A nanobody against glycine cleavage system H protein

An isoleucine on a surface loop of the target, the lipoate-binding glycine cleavage system H protein from Lactobacillaceae, is the landmark of this site. Its hydrocarbon side chain lies among several nanobody side chains, in a patch that also offers acidic groups and backbone atoms for hydrogen bonding. All structures and effects described here come from a structure prediction model rather than experiment, and real binding may differ.

Target sequence: MATTYFWQDELAAGQIRLGLTQEAQETLGKIKYVDLPTIGASLTTGKPFLSVEAEKAVLDLEAPLAGTIVDVHQELSDKPALLDETDHNQNWVVTVSTK

Starting nanobody: QVQLQESGGGLVQPGGSLRLSCAASGRISSTYVVSWFRQAPGKEREFVAVAIWSDGETFYADSVQGRFTVSRDDAKNTVYLQMNSLKPEDTAVYYCAIADRTKLFNPKYYWGQGTQVTVSA

Modelled complex:
Amino acid sequence: MATTYFWQDELAAGQIRLGLTQEAQETLGKIKYVDLPTIGASLTTGKPFLSVEAEKAVLDLEAPLAGTIVDVHQELSDKPALLDETDHNQNWVVTVSTK
Amino acid sequence: QVQLQESGGGLVQPGGSLRLSCAASGRISSTYVVSWFRQAPGKEREFVAVAIWSDGETFYADSVQGRFTVSRDDAKNTVYLQMNSLKPEDTAVYYCAIADRTKLFNPKYYWGQGTQVTVSA
């Protein structure tokens, strides 16, 4: 029913990496453009943090957890198609500190 | 436009200490976020520390928590990374970066060129 947009990988205690699920990729189609948030930005569960322009949709995706962004996949600004890949090392968007 | 230059890297024995410096060509505003990253050969770049000066908050990677400390000297426009209790796995090129956190999306990041830290017996 509802689309789960982000997978969550724990890289270390209190550090969660977010990236696009296969379900999200099917729902959105190929990603054409992404507006990446800034390192240091605060995430609030249920609030938008990422803007995506894709084949099937243009929308703002909501944060699945609360925390502070400590890393961003900056290559996505030049290569948004990495979000269409299946490897979590390629289709990630942010790393969040939950402490 | 800000230019950054890291310095202070070198060869050190396990358990030793180094202080890295990141000198800025212009004033580092309180609205900037300051980040330290590192990259070891054959590995992805990883976050080391993020300092949000306006909020007084600092975040550290779990692997360096309690051993590394970020500080600054506003008179010198310089940010520091104090690295204590160094381990061989801390061997990497260390980079500093800054961005204006008031830019909500796709901010401009200013990067230094990196400084090598090698920890070996």

Residues are numbered sequentially along each chain, not by an antibody scheme. At the start, binder V33, F37, V50 and Y109 surround that isoleucine, target I39. The binder's CDR3 loop runs along target residues 33 to 39, while framework E44 and R45 form salt bridges with target R17 and D71. Each trial alters the binder and is compared with the working design, the best one so far.

Trial 1. Y109F removes the hydroxyl from a CDR3 tyrosine that rests against target I39 and Q74 and hydrogen bonds to the I39 backbone. The variant is predicted to bind worse and is dropped. The ring keeps its neighbours, but the hydrogen bond goes, as do the backbone bonds from binder K103 and L104 to target T38. The hydroxyl probably helps anchor the loop.

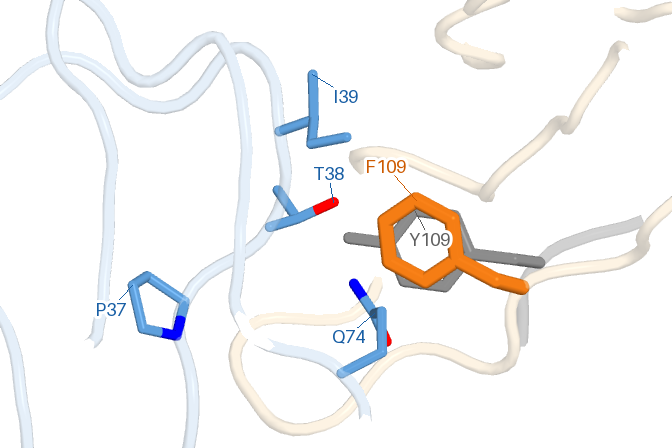
Y109F near target P37, T38, I39 and Q74, with the old side chain in gray, the new one in orange and target residues in blue. Throughout, dashed lines are the polar contacts of just the one model drawn; the discussion ignores those that don't recur across predictions.

Trial 2. K103S shortens a CDR3 residue whose backbone hydrogen bonds to target T38. This is predicted to diminish binding, so lysine stays. Serine only grazes T38, and both framework salt bridges disappear despite some new contacts elsewhere. The lysine may influence how the whole nanobody sits.

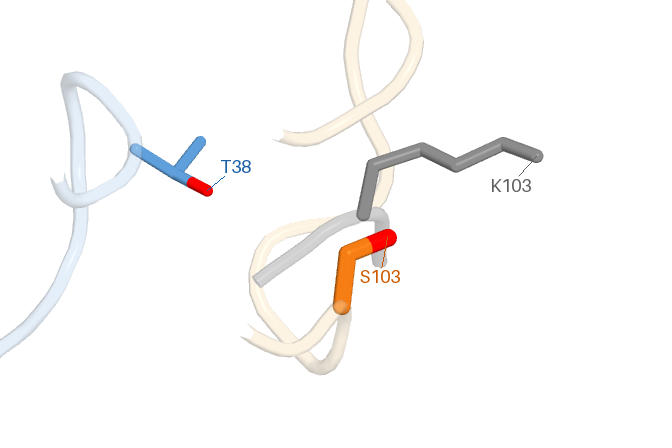
K103S beside target T38.

Trial 3. F59Y adds a hydroxyl to the CDR2 ring lying on target T68, while N106L replaces a CDR3 asparagine that hydrogen bonds to target Y33, D35 and L36. The pair is predicted to bind far worse and is discarded. The model cannot place this variant reliably. Leucine's inability to form side-chain hydrogen bonds is a plausible cause, though F59Y may contribute.

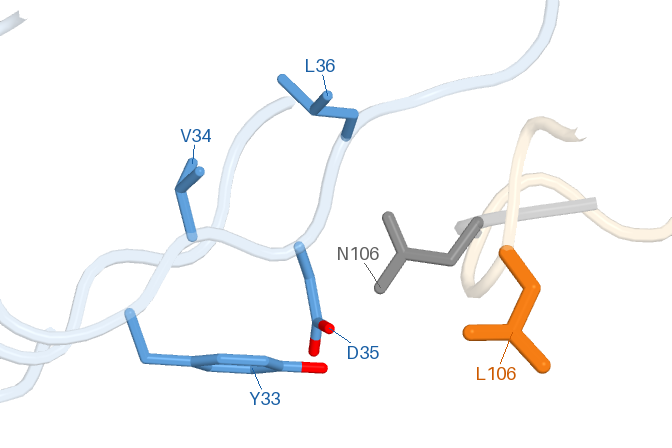
N106L with target Y33, V34, D35 and L36, the variant overlaid on the earlier pose.

Trial 4. L104R puts a positive charge in CDR3, where the leucine's backbone bonds to target T38. Predicted binding is about the same, and the working design stands. Arginine loses that bond and merely brushes target L36, P37, T38 and P48, suggesting that leucine is not essential here.

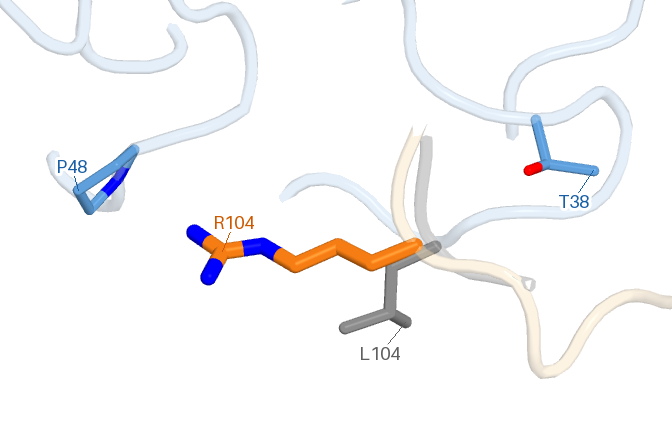
L104R near target T38 and P48.

Trial 5. N106S tests the asparagine bonded to target Y33, D35 and L36 on its own. The serine variant is predicted to bind worse and is set aside. It retains the bond to D35 and the backbone pairing with L36, but loses the side-chain bonds to Y33 and the L36 backbone. Binder K103 and L104 also release target T38. Serine is likely too short, with too few polar groups, to replace the amide.

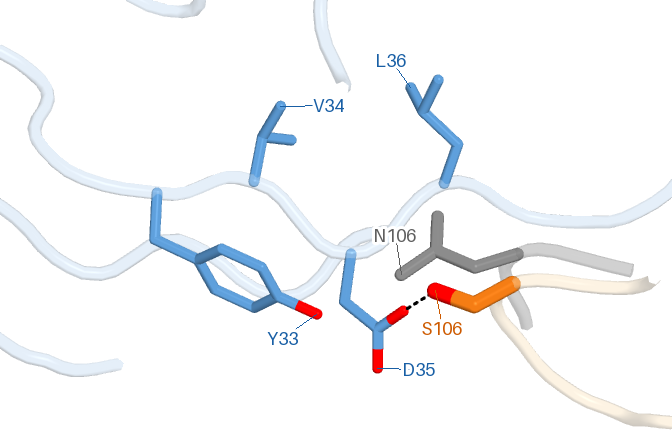
N106S beside target Y33, V34, D35 and L36.

Trial 6. T58D alters a CDR2 residue with no stable target contact, and R101N replaces a CDR3 arginine that skims target T38 and G40. Together they are predicted to diminish binding, and neither is kept. Binder D58 stays clear of the target, N101 makes only glancing contact, and L104 loses its bond to T38. Both substitutions make the binder more negative, which may suit this acidic target poorly.

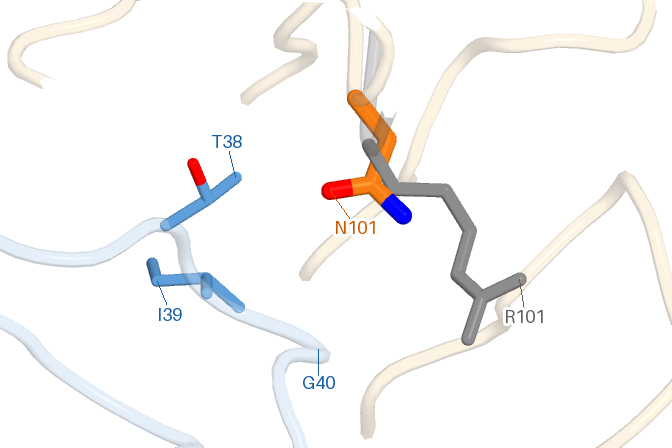
R101N near target T38, I39 and G40.

Trial 7. S35E introduces a longer, acidic side chain at a CDR1 serine in faint contact with target I39. With it the nanobody is predicted to bind worse, so serine remains. Glutamate reaches I39 but comes close to the like charge of target D71, and binder F37 loses contact with D71. Repulsion and crowding are both plausible.

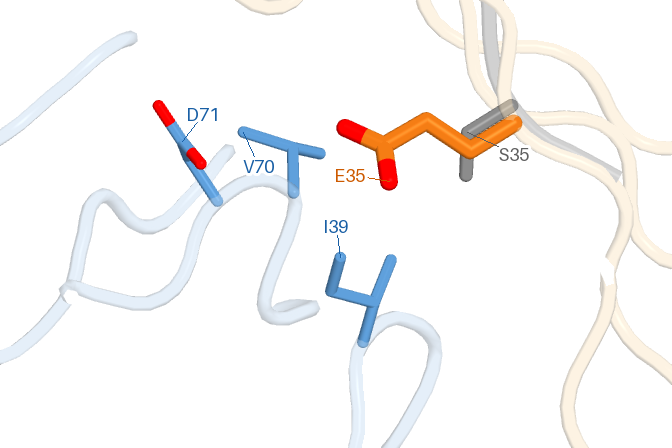
S35E with target I39, V70 and D71.

Trial 8. T58I in CDR2 and A99V in CDR3 add hydrophobic bulk at positions with no lasting target contact. They are predicted to boost binding, and both enter the working design. Binder V99 now sits against target T38, while I58 remains off the interface and V33 eases away from target I39. The added nonpolar contact is an appealing explanation, but neither substitution is tested alone.

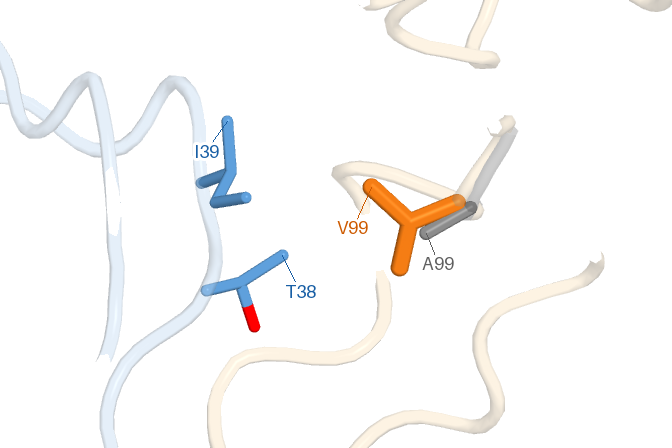
A99V beside target T38 and I39.

Trial 9. I52V trims the CDR2 side chain covering target G40, and L104K replaces the leucine whose backbone bonds to target T38. This combination is predicted to bind worse and is not adopted. Binder V52 scarcely reaches G40 and K104 finds no steady partner, although V33 gains contact with I39 and G40. Glycine has no side chain to meet the binder halfway, so the shorter valine may matter, but the two effects cannot be separated.

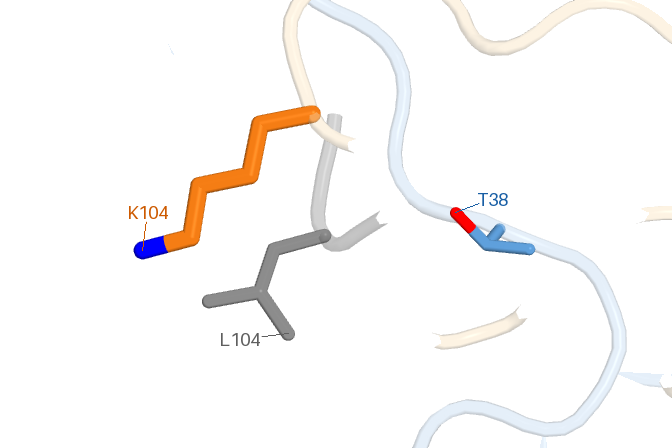
L104K near target T38.

Trial 10. F59W enlarges a ring that in the working design spans target T68, V70 and S97. It comes with F105L, which removes a CDR3 ring lying against target D35 and P37. Predicted binding is greatly diminished, and both phenylalanines stay. Binder W59 retains only T68 and L105 only D35. Shape seems to count for more than hydrophobicity alone at one or both positions.

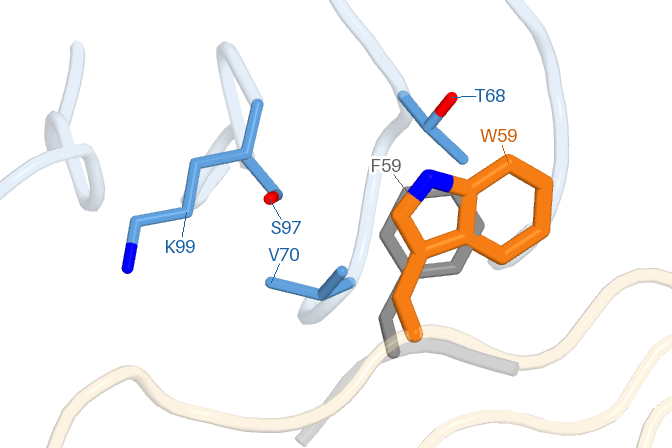
F59W with target T68, V70, S97 and K99.

Trial 11. V33P places proline at a CDR1 position lightly touching target I39 and G40, and F59L replaces the ring over target T68, V70 and S97. The result is predicted to bind much worse and is dropped. Binder L59 reaches only T68, P33 grazes I39, and neighbouring contacts loosen, including binder V50 with target V70. Leucine may cover the strands poorly, or proline may distort the binder's backbone.

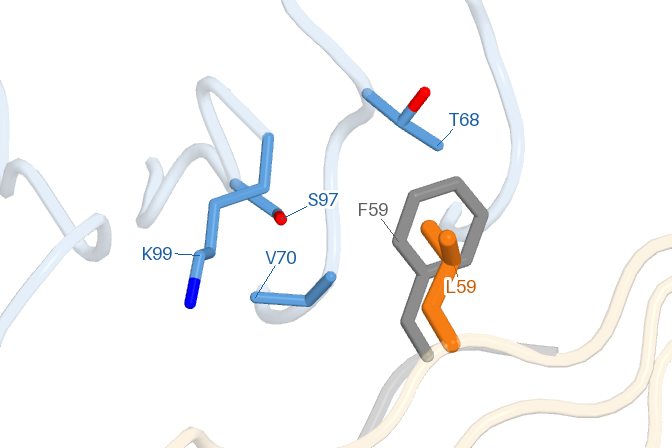
F59L with target T68, V70, S97 and K99.

Trial 12. D100Q neutralises a CDR3 aspartate at the fringe of target T38, and F105R swaps the ring on target D35 and P37 for a positive side chain. These substitutions are predicted to diminish binding sharply and are discarded. Binder Q100 has no stable contact, while R105 touches D35 without forming a salt bridge and leaves P37. The backbone bonds to T38 also go. Adding positive charge is apparently not enough, though either substitution could be responsible.

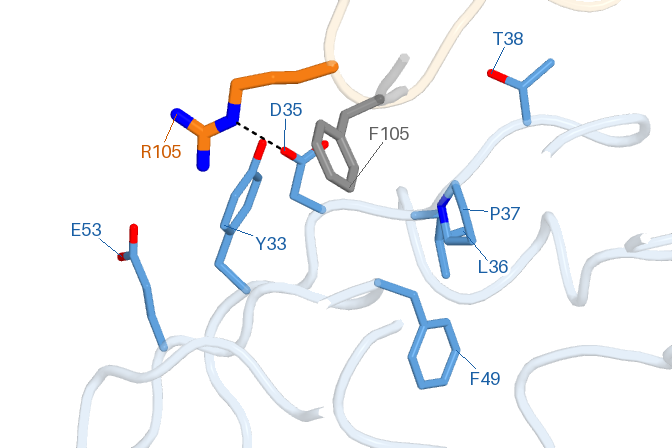
F105R among target Y33, D35, L36, P37, T38, F49 and E53.

Trial 13. L104R returns, now alongside I58 and V99, again replacing the leucine whose backbone bonds to target T38. This time it is predicted to boost binding, and it joins the working design. The arginine itself only brushes target D35. Around it, binder F105 trades side-chain contact with D35 for a backbone hydrogen bond, and V33 settles onto target I39 and G40, while K103 loses its bond to T38 and N106 its bond to target Y33. Arginine may favor a different loop arrangement, and the contrast with trial 4 suggests that its benefit depends on the surrounding sequence.

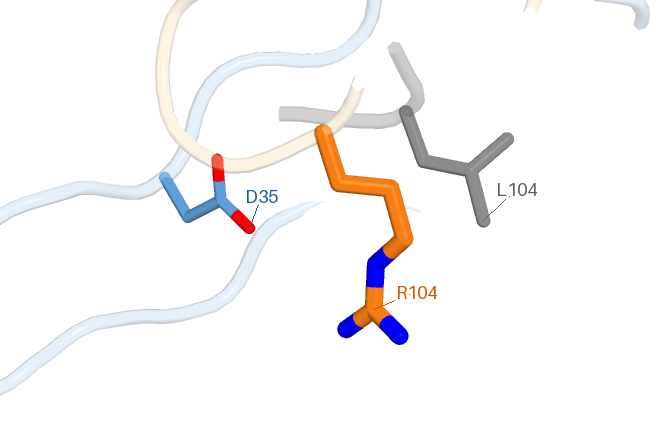
L104R near target D35, with the old binder overlaid on the new pose.

Trial 14. R104V exchanges that arginine, in slight contact with target D35, for a short, branched side chain. The valine version is predicted to bind far worse, so arginine is retained. Valine skims target L36 and T38. Binder K103 regains its bond to T38, but F105 loses its backbone bond to D35 and N106 leaves target S77. This partial reversal supports the idea that position 104 acts through loop shape.

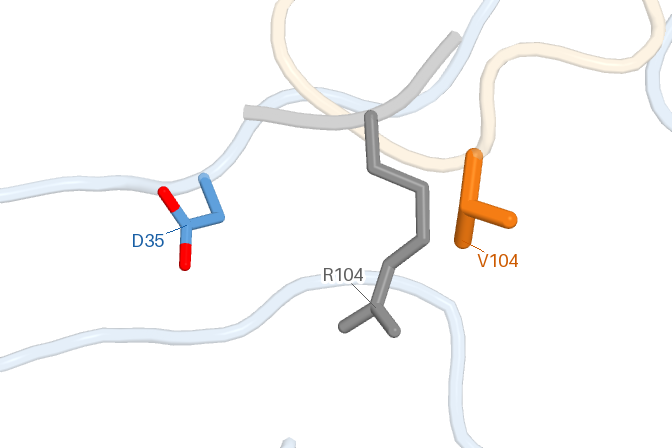
R104V near target D35.

Trial 15. R101K changes the arginine at the edge of target T38 and G40. Y109G removes the tyrosine side chain that bonds to the target I39 backbone and now contacts I39, V72 and Q74. A steep fall in binding is predicted, and neither is carried forward. Binder K101 reaches G40, but G109 has no steady contact and the pose shifts, separating binder I52 from G40 and V99 from T38. Given trial 1, the missing tyrosine is the likelier cause.

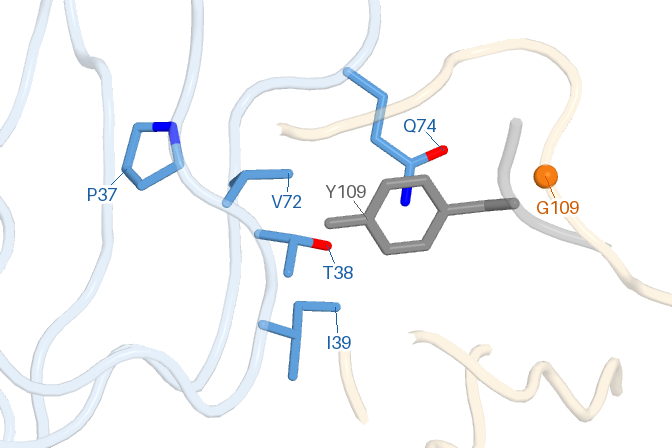
Y109G with target P37, T38, I39, V72 and Q74.

Trial 16. S35K brings a long, positive side chain to the serine just within reach of target I39. It is predicted to bind far worse and is rejected. No reliable pose emerges, so there are no contacts to interpret. Since both charges fare poorly here, the position probably lacks room for a long, charged group.

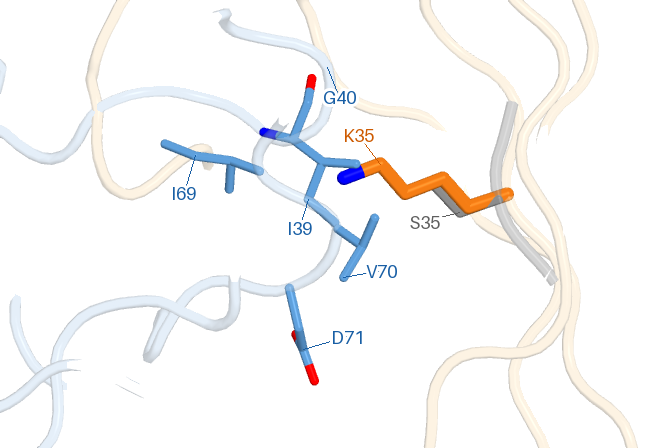
S35K with target I39, G40, I69, V70 and D71, the variant overlaid on the earlier pose.

Trial 17. Y109R replaces the tyrosine that contacts target I39, V72 and Q74 and bonds to the I39 backbone. The substitution is predicted to diminish binding greatly, and tyrosine stays. Arginine still touches I39, forms a salt bridge with target D71 and bonds to the V72 backbone. However, the I39 backbone bond is gone, and binder F37 loses I39. The new polar contacts seemingly cannot replace a ring and hydroxyl fitted to this spot.

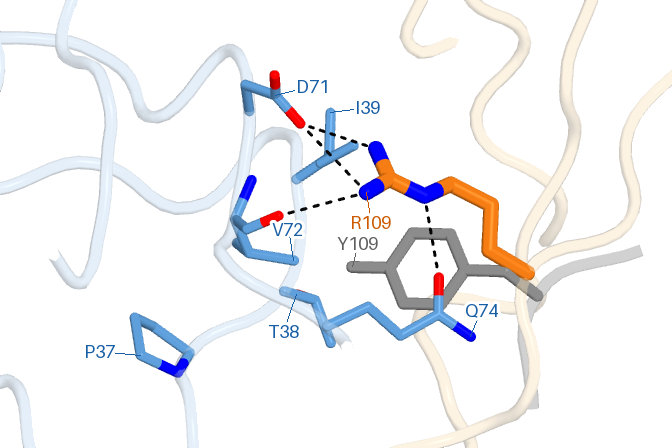
Y109R among target P37, T38, I39, D71, V72 and Q74.

The best design overall comes from trial 13 and carries T58I, A99V and L104R. It has a confidently modelled interface and is predicted to bind far better than the starting nanobody.

Final nanobody: QVQLQESGGGLVQPGGSLRLSCAASGRISSTYVVSWFRQAPGKEREFVAVAIWSDGEIFYADSVQGRFTVSRDDAKNTVYLQMNSLKPEDTAVYYCAIVDRTKRFNPKYYWGQGTQVTVSA

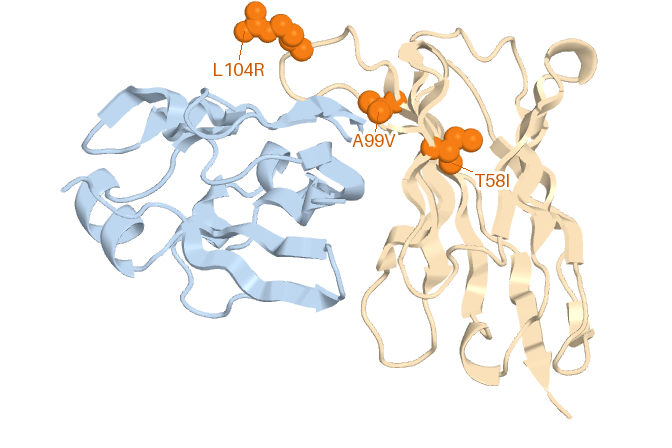
The final complex, with the target in pale blue, the binder in pale orange and side chains that differ from the start as orange spheres.

The predictions favor a nonpolar cradle for target I39 and G40, built from binder V33, F37, V50 and I52 and completed by Y109, whose ring and hydroxyl both appear to matter. Binder F47 and F59 cover the strands around target V70 and T68, and E44 and R45 supply opposite charges for target R17 and D71. In CDR3, the predictions favor V99 and P107 against target T38, an asparagine at 106 to bond with the target backbone around V34 to L36, and lysine at 103. Arginine is favored at 104 when I58 and V99 are present.

They disfavor long, charged side chains at binder position 35, serine at 103 or 106, valine at 104 and every replacement tried for Y109. Keeping F59 and F105 also looks prudent, though these were only changed in pairs with other residues. A new salt bridge is not expected to help if it costs the close fit around target I39.